Researcher: The binder covers a surface of strands, loops and a short helix on a SET domain-containing protein from Percomorphaceae.

The target sequence is: MADGGSNLKNPSRRKPRLNPQHDAEKHIQCKTDKAGLREVFVSSYKGRGVFASVPFSKGDFVLEYKGKLLSLDNSATNTYNSTEATFLFDFQWKGKYFCIDASLEDQSLGRLVNDEHIIPNCKMRTIAVNGMPHLCLFAIRDIMAGEEVTYNYGDSDWPWRKQVW

The starting 85-residue minibinder is: DDDSMGKAIFVEQRRYRADSGRVYIVRMNIRANGRIKIYVWLVDSSGDSTLIAVFTRKVTPEEAERAKENFDELARAVVEAVERR

Modeller: On that surface, the target's Leu88 to Gln92 form a strand that hydrogen-bonds to the binder's N-terminal loop, while target Leu72 and Tyr97 meet the binder's sheet. Every structure here, and every gain, loss or tie, is a computed estimate rather than a measurement.

Researcher: What is the expected outcome of Asp1Tyr with Lys58Asn?

Modeller: Binding is likely impaired relative to the starting sequence, which remains the parent. Binder Asp1 only grazes target Asp155, and the tyrosine finds no lasting partner. Position 58, on the fourth strand, makes no steady contact either way, so the contacts don't explain the decline.

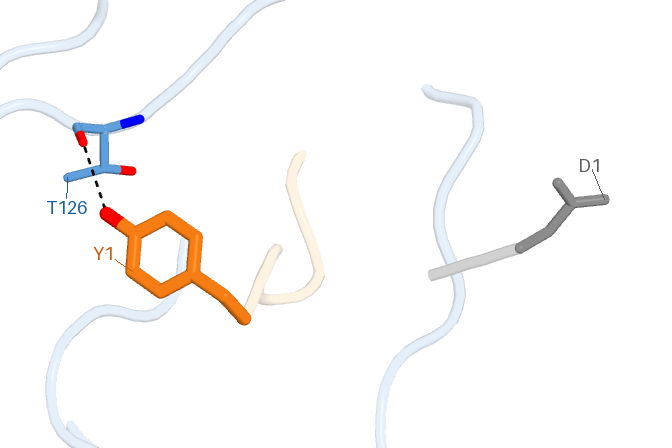
Asp1Tyr near target Thr126, with the old binder overlaid on the new pose; in close-ups, old side chains are gray, new ones orange and target residues blue. Dashes in these pictures mark polar contacts in a single prediction; the text goes by what most predictions agree on, which may be fewer bonds.

Researcher: Do Leu51Glu, Thr56Ile and Leu74Arg improve binding, or are they a liability?

Modeller: They're predicted to be a serious liability, with no reliable placement of the binder. In the parent, fourth-strand Leu51 packs against target Leu72, Asp73 and Tyr97, helical Leu74 lies against target Trp165, and Thr56 has no steady partner. Putting charges at two hydrophobic contacts is a plausible cause.

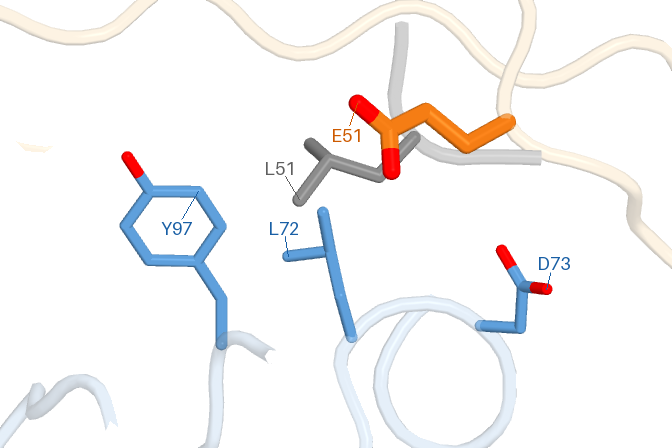
Leu51Glu with target Leu72, Asp73 and Tyr97.

Researcher: Tell me whether Ser4Val with Val54Phe affects binding.

Modeller: It seems to: predicted binding weakens sharply, and the pose is uncertain. Binder Ser4, in the N-terminal loop, normally makes a backbone hydrogen bond to target Gln92, and fourth-strand Val54 rests on target Tyr97. Either larger side chain might crowd its site.

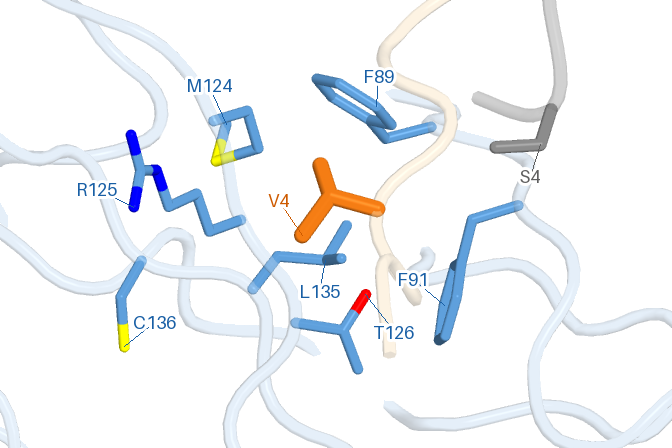
Ser4Val overlaid on the parent's pose, with target Phe89, Phe91, Met124, Arg125, Thr126, Leu135 and Cys136.

Researcher: Do Arg31Tyr and Arg85Gln make this a weaker binder?

Modeller: Not weaker; stronger in the prediction, so this mutant becomes the parent sequence. On the binder's second strand, Arg31 hardly reaches target Asp90, whereas tyrosine packs against it and forms a hydrogen bond. Its rigid ring may position a donor better than the flexible arginine does. Terminal residue 85 makes no steady contact, which points to Tyr31 without isolating it.

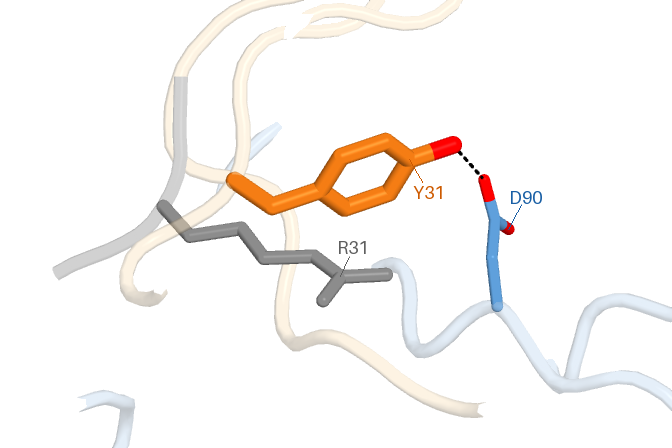
Arg31Tyr with target Asp90.

Researcher: Is binding impaired by Met5Leu, Ala8Arg and Arg27Tyr?

Modeller: Yes, severely, according to the model. Binder Met5 sits among target Phe89, Phe91 and Met124, while leucine lies against Asp90 and Tyr97 instead. Nearby in the loop, Arg8 keeps the backbone bond to target Leu88 and adds a salt bridge to Asp90. Second-strand Tyr27 still bonds to target Asn78 but loses Thr77. The new salt bridge isn't enough to rescue this combination.

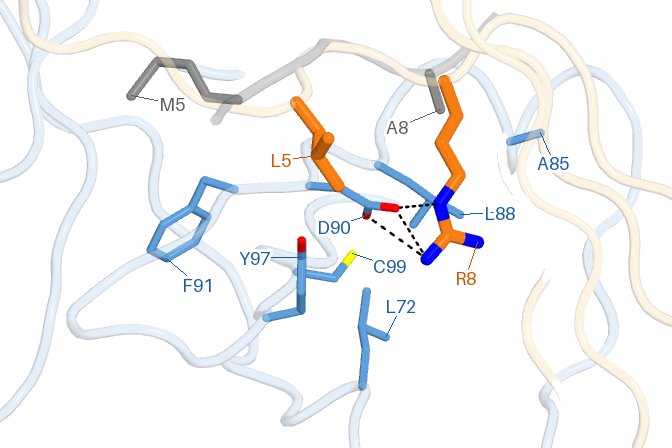
Ala8Arg and Met5Leu with target Leu72, Ala85, Leu88, Asp90, Phe91, Tyr97 and Cys99.

Researcher: What should I expect from Arg27Gln, Ala32Gly and Trp41Phe?

Modeller: Likely much poorer binding than the parent's, with no trustworthy pose. Glutamine shortens the side chain that reaches target Thr77 and Asn78. Glycine removes the methyl from a binder loop residue that packs on target Tyr153. On the third strand, phenylalanine lacks the indole NH with which Trp41 bonds to the backbone of target Leu72 and Ser75. Any of these could matter.

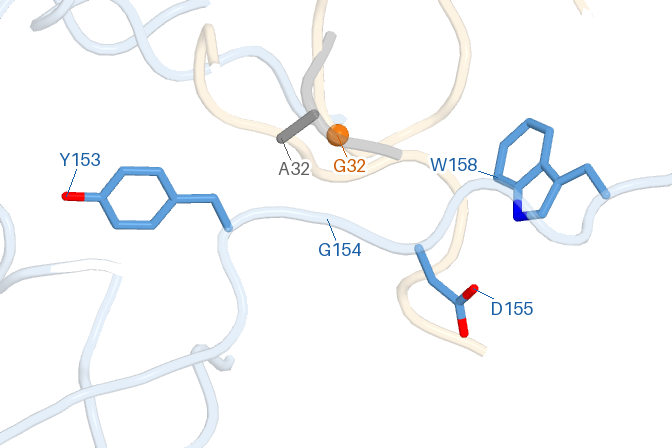
Ala32Gly with target Tyr153, Gly154, Asp155 and Trp158.

Researcher: Is Asp2Gly with Ala8Val an improvement or a liability?

Modeller: It improves predicted binding, and both substitutions carry forward. Binder Val8 retains alanine's backbone bond and packing with target Leu88, and also touches Asp90. Valine favors an extended backbone, which may suit pairing with the target's strand. Position 2 has no steady contact, though removing its charge could contribute.

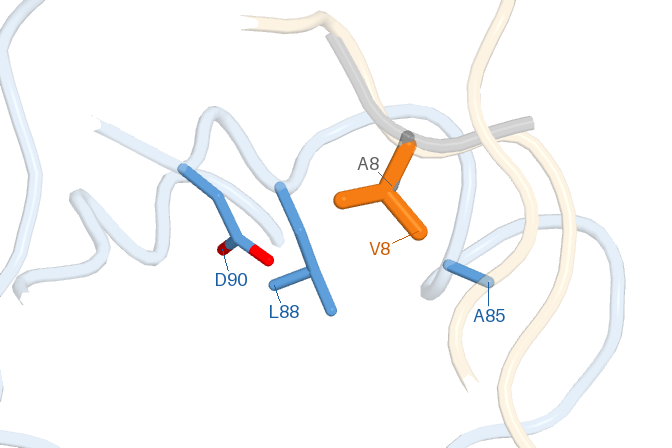
Ala8Val with target Ala85, Leu88 and Asp90.

Researcher: Does Val8Leu with Ile30His affect binding?

Modeller: It appears to: computed binding weakens, and the pose shifts. Leu8 makes the same contacts as valine. On the second strand, Ile30 packs against target Trp158, but the more polar histidine loses that contact. I suspect position 30, though the two substitutions aren't separated.

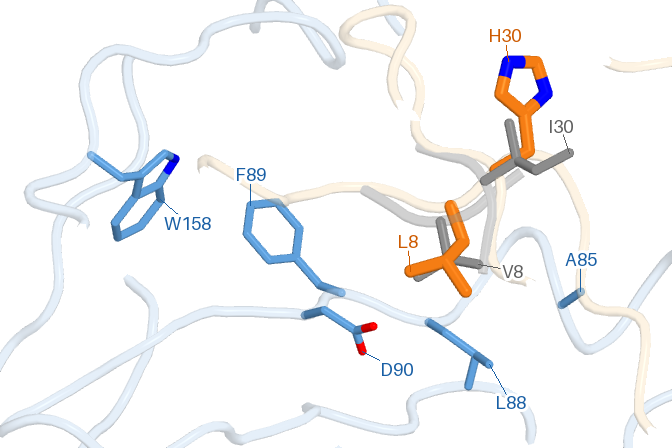
Val8Leu and Ile30His with target Ala85, Leu88, Phe89, Asp90 and Trp158.

Researcher: Would Phe10Pro and Leu51Phe give a weaker binder?

Modeller: Yes, a far weaker one in the model, with a different pose. Binder Phe10 only brushes target Ala85, but proline removes a backbone NH and may distort the first strand. Phe51 still packs on target Leu72 and Tyr97, yet no longer on Asp73, although a hydrogen bond there survives.

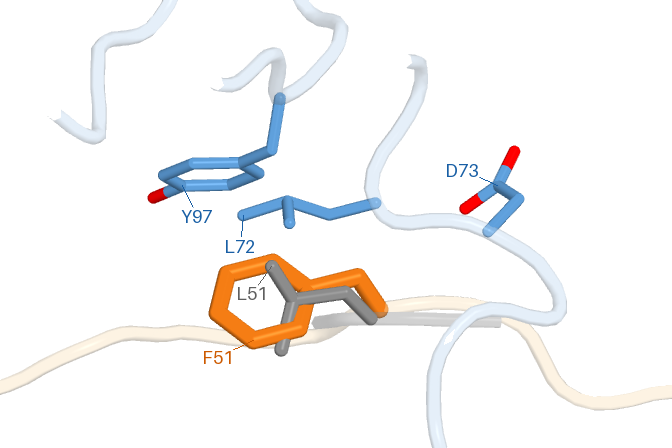
Leu51Phe with target Leu72, Asp73 and Tyr97, the old binder overlaid on the new pose.

Researcher: Do Asn33Phe and Leu51Val impair binding?

Modeller: Yes, predicted binding is heavily impaired. Loop residue Asn33 touches target Gly154, and phenylalanine adds Asp115 and His117. However, the shorter Val51 loses target Leu72, Tyr97 and the backbone bond to Asp73. The pose shifts, and binder Ile9 and Ile30 leave target Trp158. Leucine may fit position 51 best, though every replacement comes with other substitutions.

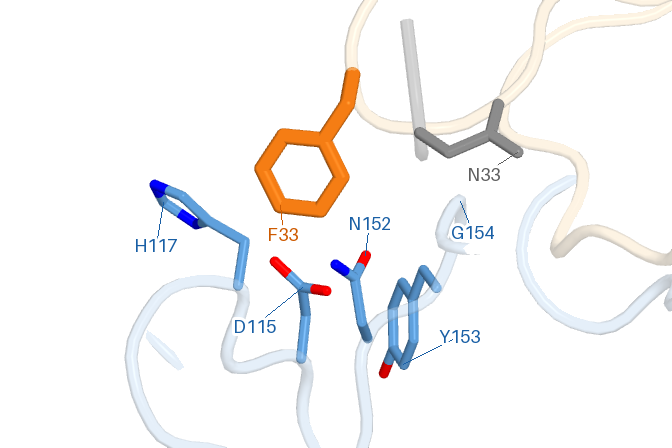
Asn33Phe with target Asp115, His117, Asn152, Tyr153 and Gly154, the old binder overlaid on the new pose.

Researcher: Give me the expected outcome of Asp3Ser, Lys37Ser and Tyr39Phe.

Modeller: Binding is likely improved, making this mutant the new parent sequence. On the third strand, Phe39 packs against target Leu72 and Tyr97 just as tyrosine does, so the hydroxyl looks dispensable. Ser37 gives up lysine's marginal contact with target Gln92 and Tyr97, and position 3 has no steady partner. Binder Met5 moves from target Phe89 and Met124 to Asp90 and Tyr97, but that move also occurs in weaker mutants, so the gain has no clear explanation.

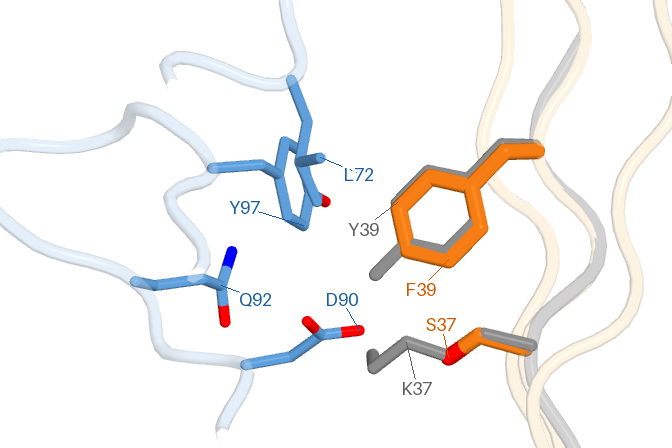
Tyr39Phe and Lys37Ser with target Leu72, Asp90, Gln92 and Tyr97.

Researcher: Do Tyr31Lys and Ser49Glu help or hurt?

Modeller: They're a major liability in the prediction. Despite its opposite charge, Lys31 makes no steady contact with target Asp90, so tyrosine's packing and hydrogen bond both disappear. Fourth-strand Ser49 only skims target Asp73 and Asn74, while glutamate reaches Ser75 and bonds to the backbone of Ala76. The pose also shifts.

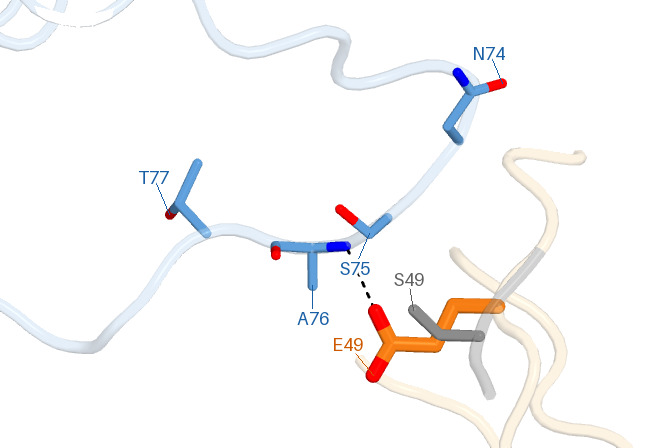
Ser49Glu with target Asn74, Ser75, Ala76 and Thr77.

Researcher: Tell me whether Tyr16Phe with Ser49Glu affects binding.

Modeller: It doesn't appear to in the model, and the parent stays. First-strand position 16 has no steady contact with either ring, and Glu49 again bonds to the backbone of target Ala76. Since glutamate is tolerated here, Tyr31Lys probably drives the previous mutant's loss.

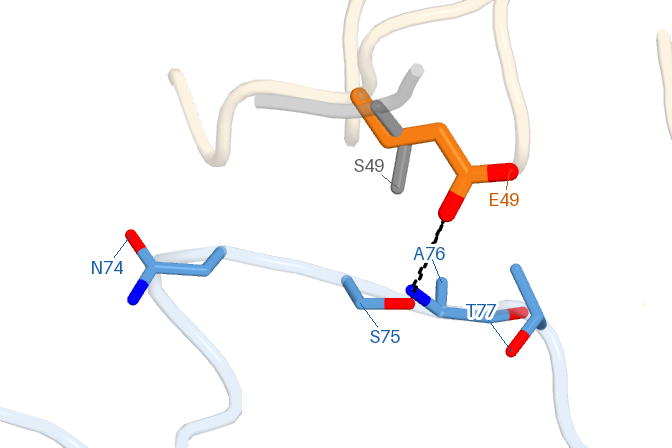
Ser49Glu beside target Asn74, Ser75, Ala76 and Thr77.

Researcher: Do Tyr31Trp and Pro61Gln weaken the binder?

Modeller: Yes, it's predicted to be weaker. Trp31 preserves the packing and hydrogen bond with target Asp90. In the binder's helix, Pro61 packs on target Trp158, but glutamine doesn't, and binder Ile9 loses that ring too. Reduced nonpolar cover of Trp158 may be responsible, though the bulkier Trp31 could contribute.

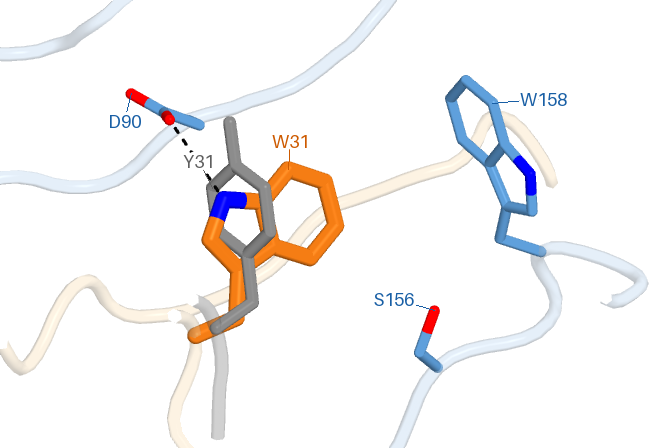
Tyr31Trp with target Asp90, Ser156 and Trp158.

Researcher: Is binding impaired by Thr50Lys and Ala53Glu?

Modeller: No, predicted binding is preserved, with no gain to carry forward. Both lie on the fourth strand. Position 50 only grazes target Asp73 as threonine or lysine, and position 53 has no steady contact, which may be why both accept a charge.

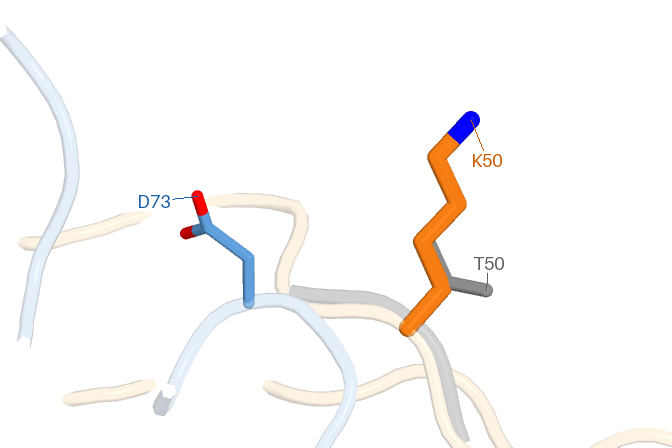
Thr50Lys with target Asp73.

Researcher: Which design is best overall?

Modeller: The one carrying Asp2Gly, Asp3Ser, Ala8Val, Arg31Tyr, Lys37Ser, Tyr39Phe and Arg85Gln. It is predicted to bind far better than the start, with a confidently modelled interface.

Its sequence is: DGSSMGKVIFVEQRRYRADSGRVYIVRMNIYANGRISIFVWLVDSSGDSTLIAVFTRKVTPEEAERAKENFDELARAVVEAVERQ

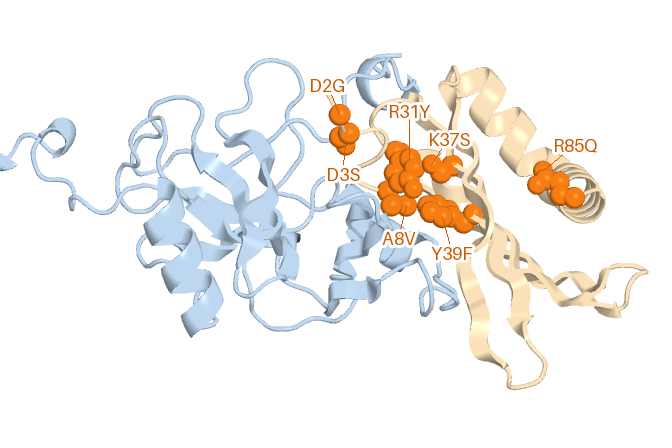
The final complex, with the target pale blue, the binder pale orange and side chains that differ from the start as orange spheres.

Researcher: What does this target want from a binder?

Modeller: The predictions favor backbone pairing from binder Gly6 and Val8 to target Asp90 and Leu88, with a compact nonpolar side chain at position 8. Target Asp90 also takes hydrogen bonds from binder Asn29 and Tyr31, and tyrosine at 31 fares better than arginine or lysine.

They also favor hydrophobic cover of two patches: binder Phe39, Trp41, Leu51 and Val54 over target Leu72 and Tyr97, and binder Ile9, Ile30 and Pro61 around target Trp158. The best design retains Met5 along the target's strand, Ala32 against Tyr153, and Arg27 bonded to Asn78.

Because the substitutions come in groups, the cautions are inferences: avoid resizing or charging Leu51, putting polar side chains at 30 or 61, and placing proline in the first strand. Binder positions 49, 50 and 53 tolerate charge, but with no predicted benefit.